Side chain edits in a minibinder against ribonuclease H

The surface that this minibinder covered on bacterial ribonuclease H ran from an acidic patch, where strands and helices meet, across a stretch of polar and aromatic side chains, to a tryptophan-bearing helix and its neighbouring loop. The binding effects and structures described here were all predicted by computation, and none was measured in an experiment.

Target sequence: MEDELTAVSIYTDGACSGNPGPGGWAAILVWGERELELSGGESHTTNQRMEIQAVVEGLRGLKRPCKVTVYSDSAYVVNCFTQKWYVKWQRTGWVNSSNQPVKNRDLWELLIEQLDLHDVQFGKVKGHSGHHYNERCDALARAAVKR

Starting binder, 91 residues: RLSEEEVADEYYRLFRRTRFYDRLNYKERGFLKDDAYRYMRARYRYRDYRSSEEYRRAREALRDFVYELQGDDYPISDGDLDYPLDRYLRR

The predicted pose of the binder on its target:
Amino acid sequence: MEDELTAVSIYTDGACSGNPGPGGWAAILVWGERELELSGGESHTTNQRMEIQAVVEGLRGLKRPCKVTVYSDSAYVVNCFTQKWYVKWQRTGWVNSSNQPVKNRDLWELLIEQLDLHDVQFGKVKGHSGHHYNERCDALARAAVKR
Amino acid sequence: RLSEEEVADEYYRLFRRTRFYDRLNYKERGFLKDDAYRYMRARYRYRDYRSSEEYRRAREALRDFVYELQGDDYPISDGDLDYPLDRYLRR
């Protein structure tokens, strides 16, 4: 018999000193009474790449299929999924409505792969504890910026 | 005649009125402001700004940022990037 998927909350954030410039990303995975903090840096990147990468790396931190709520305050990341941009891009061969190659396709494809492995939704940070995790994640991402 | 800073402020205010801007978080708004100011300052400083490398780099940086973030939802065109303040910059 199969049990329900483990529920995991993933708080994500990206940071960049300049755009482009040195960047960092962070994710905090929360399930039950457990937490896992992940972070990393890049010496030359963009804020947009760090926001996507935080979600990718957060999901990659899962060792089995989960039911995941991802928290991102990035319009770039959230709009892609709520407005289904990636569905259109897959159909067009990754060319946007301006007839230009979609930027960050490499990271978007990695993220879509994770969406196939897990039951993922995007949520809004709520309550005192949710804002605490979001603030911790912001601090971790900024601390990870490689100068 | 507006100052360099007043021209840049006015241009940025026009972005703040858009649905594109309403969706951005504070970091994205900060990067937008940086790119918008750099673009307007390049246009203000040079009589023949279209031939300057500073203008070309600044315009491309702003355009790339805006188009990347608006993805396949396309409220901002090339014309919108250039047109709103031409009457303040004409010489």

In the starting model, the binder's third helix presented Lys27, Glu28 and Phe31 in and around the acidic patch. Its fourth helix crossed target Gln48 and Tyr76, and the following loop reached target Trp85. Each mutant was made from the best design so far, called the parent, and compared with it.

The first mutant, p.Glu68Arg, was predicted to diminish binding greatly. In the parent's fourth helix, Glu68 hydrogen-bonded to target Gln48 and Asn104 and lay against Tyr76 and Lys103. With arginine, no reliable complex emerged. A longer, positive side chain probably suited neither those hydrogen bonds nor the nearby lysine.

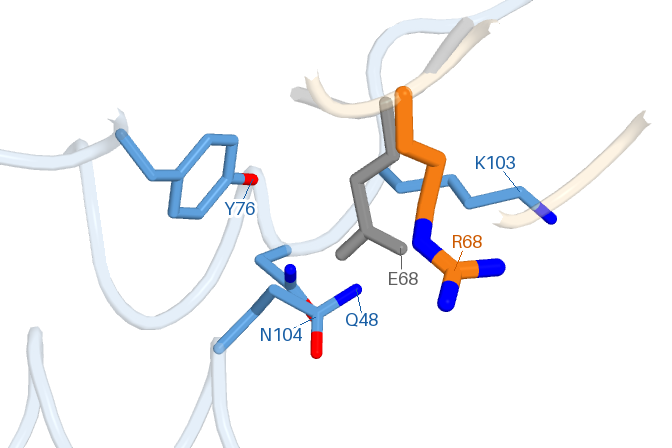
The p.Glu68Arg mutant laid onto the parent's pose, with the old side chain gray, the new one orange, and target Gln48, Tyr76, Lys103 and Asn104 blue. Throughout, dashed lines are the polar contacts of just the one model drawn; the description keeps to bonds found in a majority of the models.

With p.Lys27Arg, predicted binding also diminished sharply. Binder Lys27 had formed salt bridges with target Asp13 and Glu51 and a hydrogen bond to the Gly14 backbone. Arginine kept the charge, yet the mutant could not be placed with confidence, suggesting that its broad guanidinium group fitted poorly where lysine's compact tip had sat.

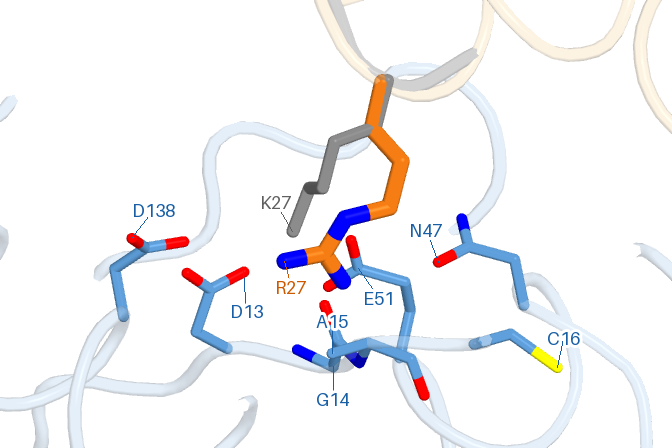
The p.Lys27Arg mutant on the parent's pose, with target Asp13, Gly14, Asn47, Glu51 and Asp138.

The pair p.Arg23His/p.Phe31Tyr was predicted to diminish binding severely. Arg23, in the binder's second helix, had only grazed target Ala75, Asn79 and Gln83, whereas binder Phe31 had rested on target Cys16, Gly18, Asn19 and Asn47. The mutant's placement was uncertain. Its altered ring seemed the likelier cause, but this pair could not separate the edits.

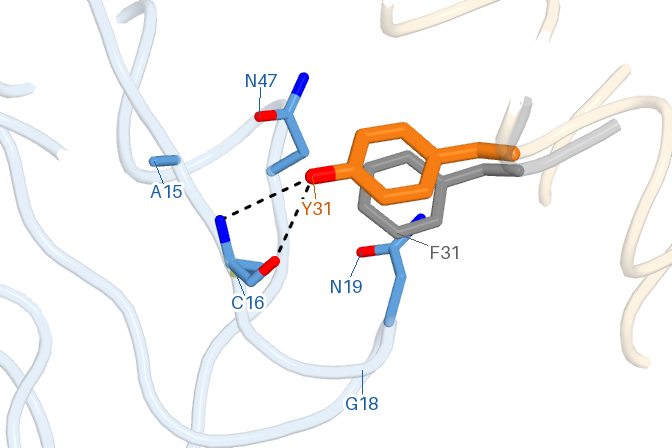
The p.Phe31Tyr edit beside target Ala15, Cys16, Gly18, Asn19 and Asn47.

For p.Glu28Leu/p.Gln70Trp, the prediction was greatly diminished binding. Binder Glu28 had hydrogen-bonded to target Ser74, and Gln70, in the binder's fourth helix, had brushed target Trp85. Leucine's side chain cannot make that bond, and tryptophan adds considerable bulk. Either might explain why no dependable pose was found.

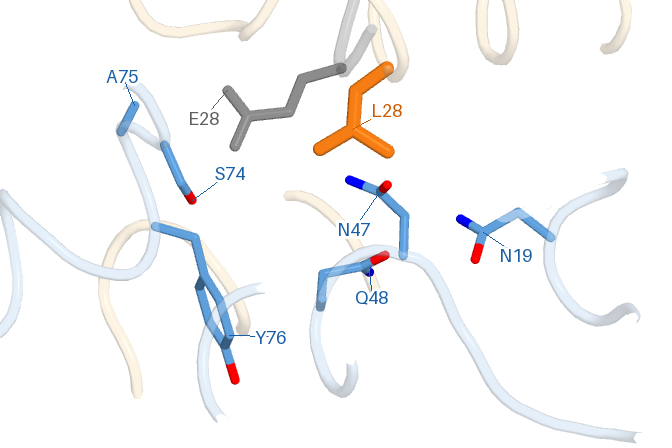
The p.Glu28Leu edit on the parent's pose, near target Asn47, Gln48, Ser74, Ala75 and Tyr76.

The mutant p.Asp73Glu was predicted to boost binding. In the binder's loop, Asp73 had leaned on target Trp85. Glutamate kept that contact and added a hydrogen bond to target Gln83, probably because its extra methylene carried the same acidic group a little farther. This mutant became the parent.

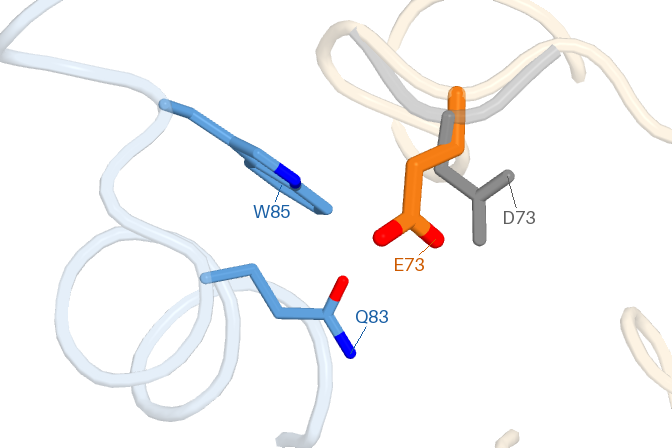
The binder's p.Asp73Glu edit with target Gln83 and Trp85.

Against that parent, p.Glu68Val/p.Gln70Val greatly diminished predicted binding. Valine could not reproduce the hydrogen bonds from binder Glu68 to target Gln48 and Asn104, while binder Gln70 had only a glancing contact with target Trp85 to lose. Valines also tend to destabilize helices. The complex was not reliably modelled, and neither edit could be blamed alone.

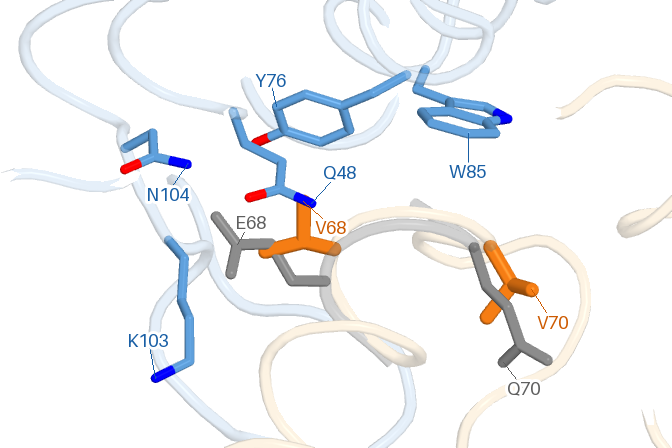
The p.Glu68Val/p.Gln70Val edits with target Gln48, Tyr76, Trp85, Lys103 and Asn104.

Next came p.Lys27Thr/p.Asp64Trp, which was predicted to diminish binding by a wide margin. Both edits removed charge pairing: binder Lys27 had bridged to target Asp13 and Glu51, and Asp64, in the binder's fourth helix, to target Lys103. Giving up complementary charges on separate helices may be why the mutant found no convincing position.

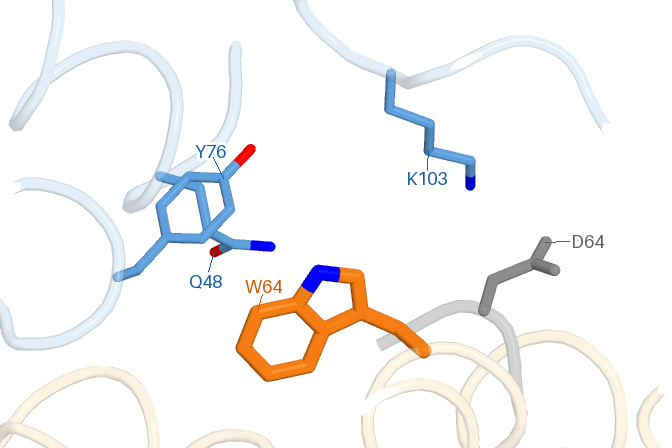
The p.Asp64Trp edit on the parent's pose, with target Gln48, Tyr76 and Lys103.

Combining p.Leu69Asn/p.Glu73Leu strongly diminished computed binding. Binder Leu69 had nestled against target Gln48 and Tyr76, and binder Glu73 had bonded to target Gln83 while touching Trp85. The edits made a nonpolar contact polar and a hydrogen-bonding one nonpolar. Both could have contributed, though there was no trustworthy pose to inspect.

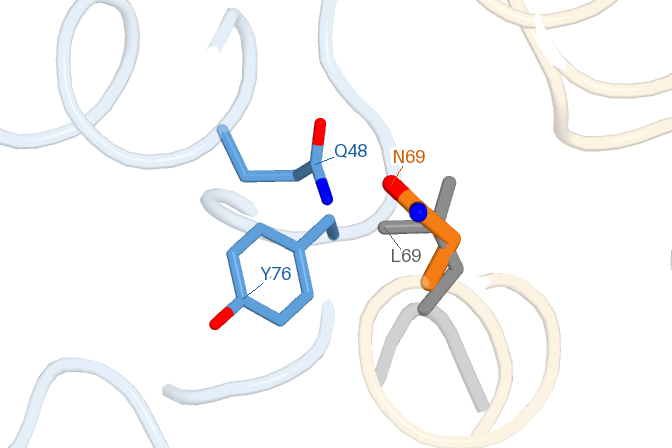
The p.Leu69Asn edit on the parent's pose, beside target Gln48 and Tyr76.

The mutant p.Arg23Glu was predicted to diminish binding. Where binder Arg23 had skimmed target Ala75 and Asn79, glutamate made a hydrogen bond to Asn79. Elsewhere, however, binder Asp72 lost the parent's packing against target Trp85 and Trp89 and its hydrogen bond to Trp89. The local gain was apparently outweighed by losses in the loop.

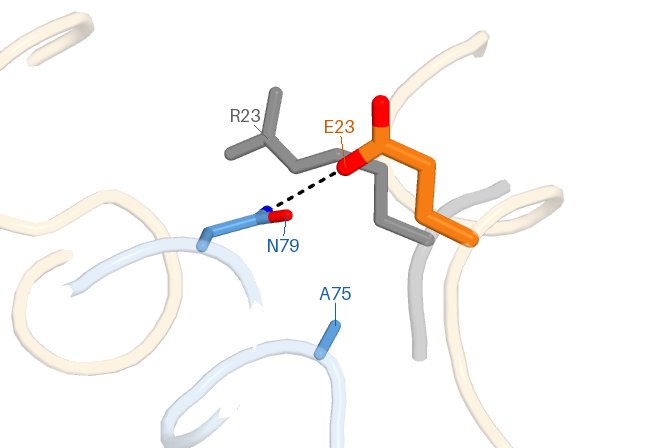
The p.Arg23Glu edit with target Ala75 and Asn79.

With p.Lys27Ser, the model predicted diminished binding. The binder's serine made only faint contact with target Asn47, and lysine's links to target Asp13, Glu51 and Gly14 were gone. Serine was presumably small enough to be accommodated, but had neither the reach nor the charge to engage the acidic patch.

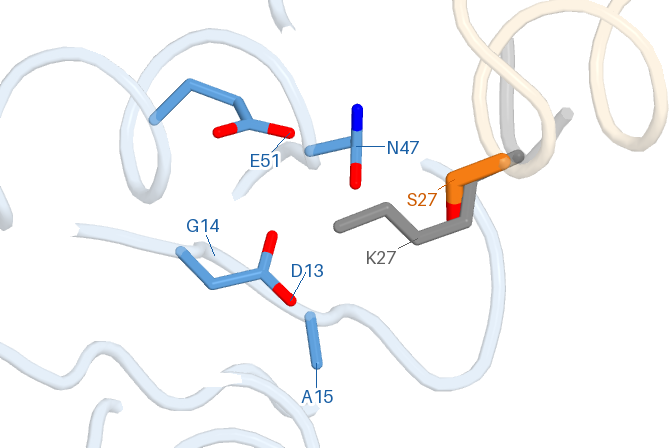
The p.Lys27Ser edit with target Asp13, Gly14, Ala15, Asn47 and Glu51.

The pair p.Gln70Tyr/p.Gly71Ser was predicted to diminish binding heavily. Both binder residues had lightly touched target Trp85, with Gly71 also near target Trp89. Such slight contacts did not explain the loss of a reliable pose. Crowding was possible, as was a need for glycine's flexibility where the helix gave way to the loop.

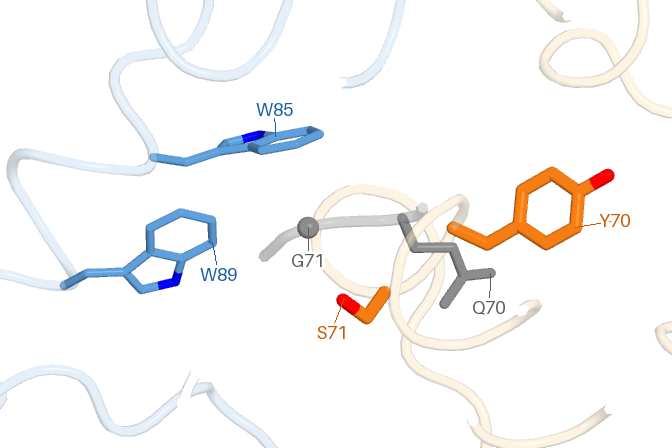
The p.Gln70Tyr/p.Gly71Ser mutant on the parent's pose, with target Trp85 and Trp89.

Made alone, p.Phe31Tyr greatly diminished predicted binding. Adding just a hydroxyl to the binder ring that lay on target Cys16, Gly18, Asn19 and Asn47 left the complex uncertain. That surface may have offered the hydroxyl no room or no partner. This edit could have accounted for the earlier result of p.Arg23His/p.Phe31Tyr, although the histidine's effect remained unknown.

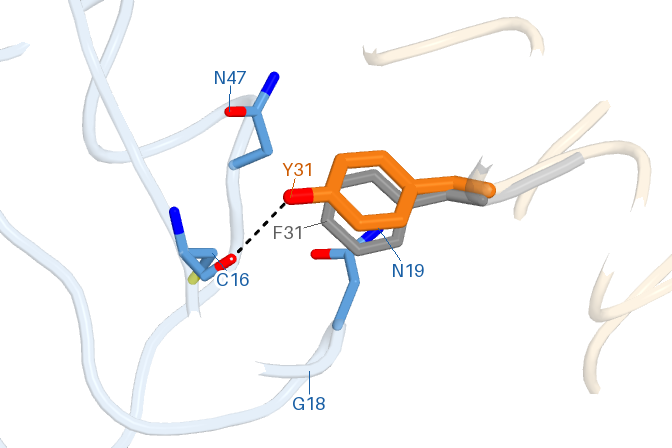
The p.Phe31Tyr edit with target Cys16, Gly18, Asn19 and Asn47.

For p.Leu69Ile, binding was predicted to diminish. Isoleucine stayed against target Tyr76 and gained a hydrogen bond from its backbone to target Asn79, but lost leucine's contact with Gln48. Binder Glu28 gained a bond to the target's Ala75 backbone. Meanwhile, binder Asp72 stopped packing against target Trp85 and Trp89, as did binder Glu73 against Trp85. Branching nearer the backbone seemed to shift the interface at the loop's expense.

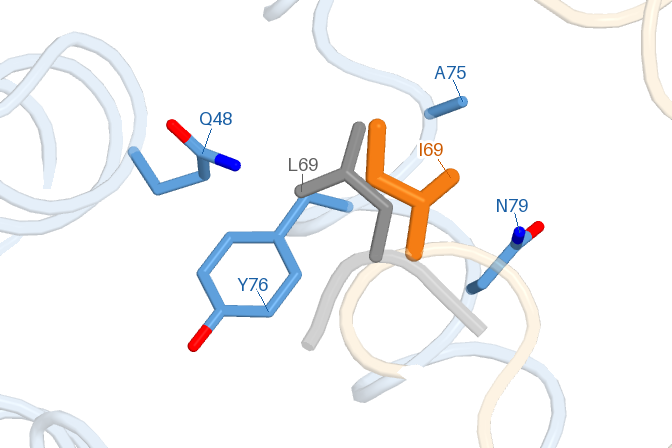
The p.Leu69Ile edit with target Gln48, Ala75, Tyr76 and Asn79.

The edit p.Glu73Ala diminished modelled binding. The binder's alanine still lay against target Trp85 but could not hydrogen-bond to Gln83. This supported the idea that glutamate's advantage came from its polar tip.

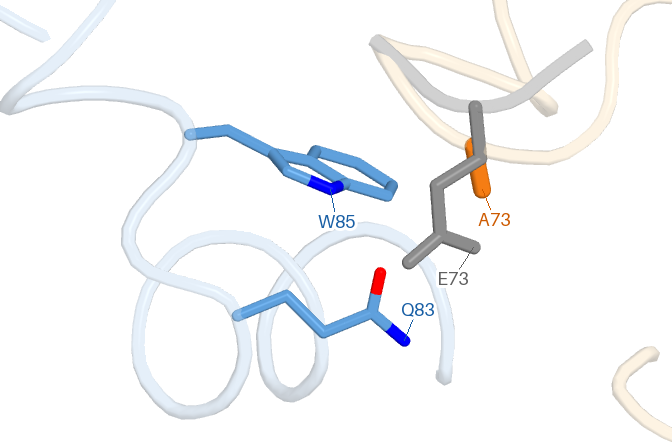
The p.Glu73Ala edit with target Gln83 and Trp85.

At the same position, p.Glu73Asn was also predicted to diminish binding. Asparagine scarcely reached target Gln83, and neither it nor binder Asp72 packed against target Trp85 any longer. Polarity alone appeared insufficient, since asparagine, like the original aspartate, is a carbon shorter than glutamate.

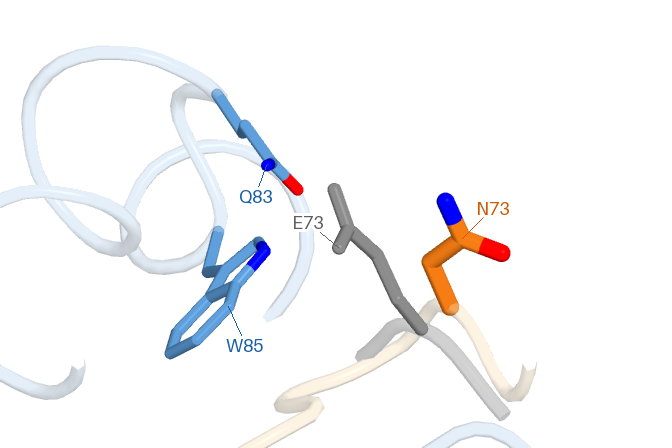
The p.Glu73Asn edit with target Gln83 and Trp85.

With p.Leu69Phe, predicted binding diminished steeply. Binder Leu69 had fitted against target Gln48 and Tyr76, and the larger, rigid ring yielded no credible arrangement. Taken with the isoleucine result, this suggested that the site selected for leucine's shape as well as its nonpolar character.

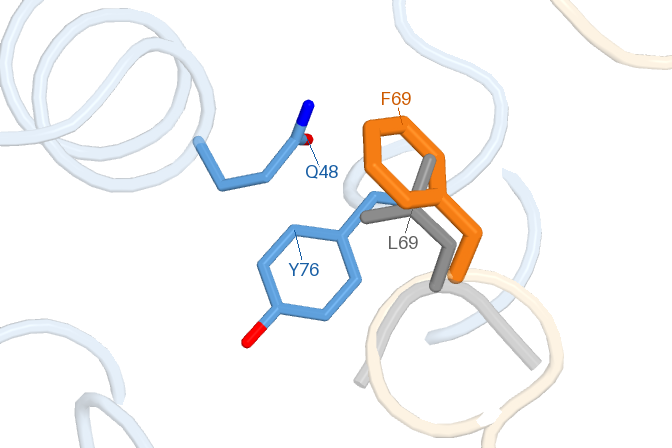
The p.Leu69Phe edit with target Gln48 and Tyr76.

The pair p.Arg23Glu/p.Pro75Leu was predicted to boost binding greatly. Binder Glu23 again replaced arginine's light contacts with a hydrogen bond to target Asn79. This time binder Asp72 kept its tryptophan contacts and gained a hydrogen bond from its backbone to target Ser97. Because p.Arg23Glu alone had fared worse than this same parent, p.Pro75Leu made the difference, at least alongside Glu23. Neither proline nor leucine at binder position 75 touched the target consistently, so direct contact did not explain it. Removing proline may have let the loop settle better. Both edits were carried forward.

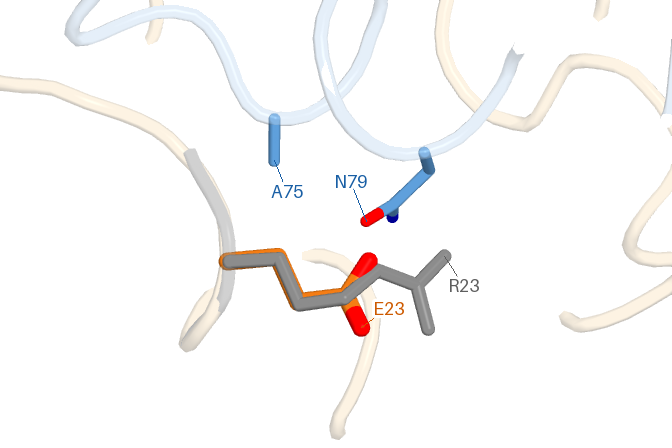
The p.Arg23Glu edit beside target Ala75 and Asn79.

On that parent, p.Phe65Thr/p.Asp72Ser was predicted to diminish binding drastically. Phe65, in the binder's fourth helix, had covered target Gln48. Binder Asp72 had lain against target Trp85, Trp89 and Ser97, with a salt bridge to Lys88 and hydrogen bonds to Trp89 and Ser97. The mutant had no well-defined pose. Smaller, neutral side chains probably could not sustain these contacts, though each edit's share was unresolved.

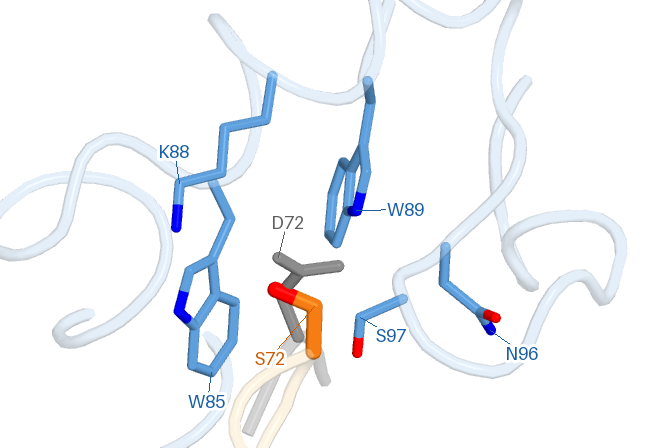
The p.Asp72Ser edit with target Trp85, Lys88, Trp89, Asn96 and Ser97.

The best design overall was therefore p.Arg23Glu/p.Asp73Glu/p.Pro75Leu. Its interface was modelled with confidence, and its predicted binding was far better than that of the starting binder.

Final binder sequence: RLSEEEVADEYYRLFRRTRFYDELNYKERGFLKDDAYRYMRARYRYRDYRSSEEYRRAREALRDFVYELQGDEYLISDGDLDYPLDRYLRR

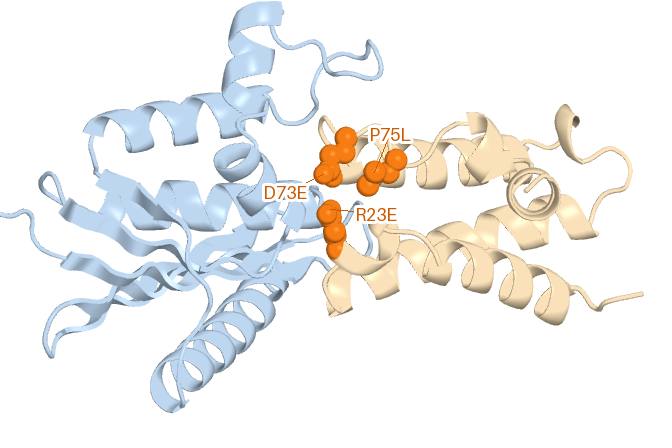
The whole final complex, with the target pale blue, the binder pale orange and the side chains that differ from the start as orange spheres.

At the target's acidic patch, the predictions favored lysine at binder position 27, reaching target Asp13 and Glu51, over either arginine or serine. Nearby, they favored phenylalanine over tyrosine at position 31. Across target Gln48 and Tyr76, they preferred a hydrogen-bonding glutamate at binder position 68 and leucine at 69. The best design also kept binder Asn25 on target Asp73, and binder Glu28, Phe65 and Tyr67 on target Ser74, Gln48 and Ser98 respectively. None of these was tested alone, and Glu28 sat close to the like charge of target Glu51.

Around the target's tryptophans, the predictions favored an acidic binder loop, with Asp72 meeting target Lys88, Trp89 and Ser97, and Glu73 long enough to reach target Gln83. Glutamate at binder position 23 was favored only together with leucine at 75. The changes to avoid, by these predictions, were arginine at 68, a different shape or extra bulk at 27, 31 or 69, and new hydrogen bonds gained at the cost of the loop's contacts with the tryptophans.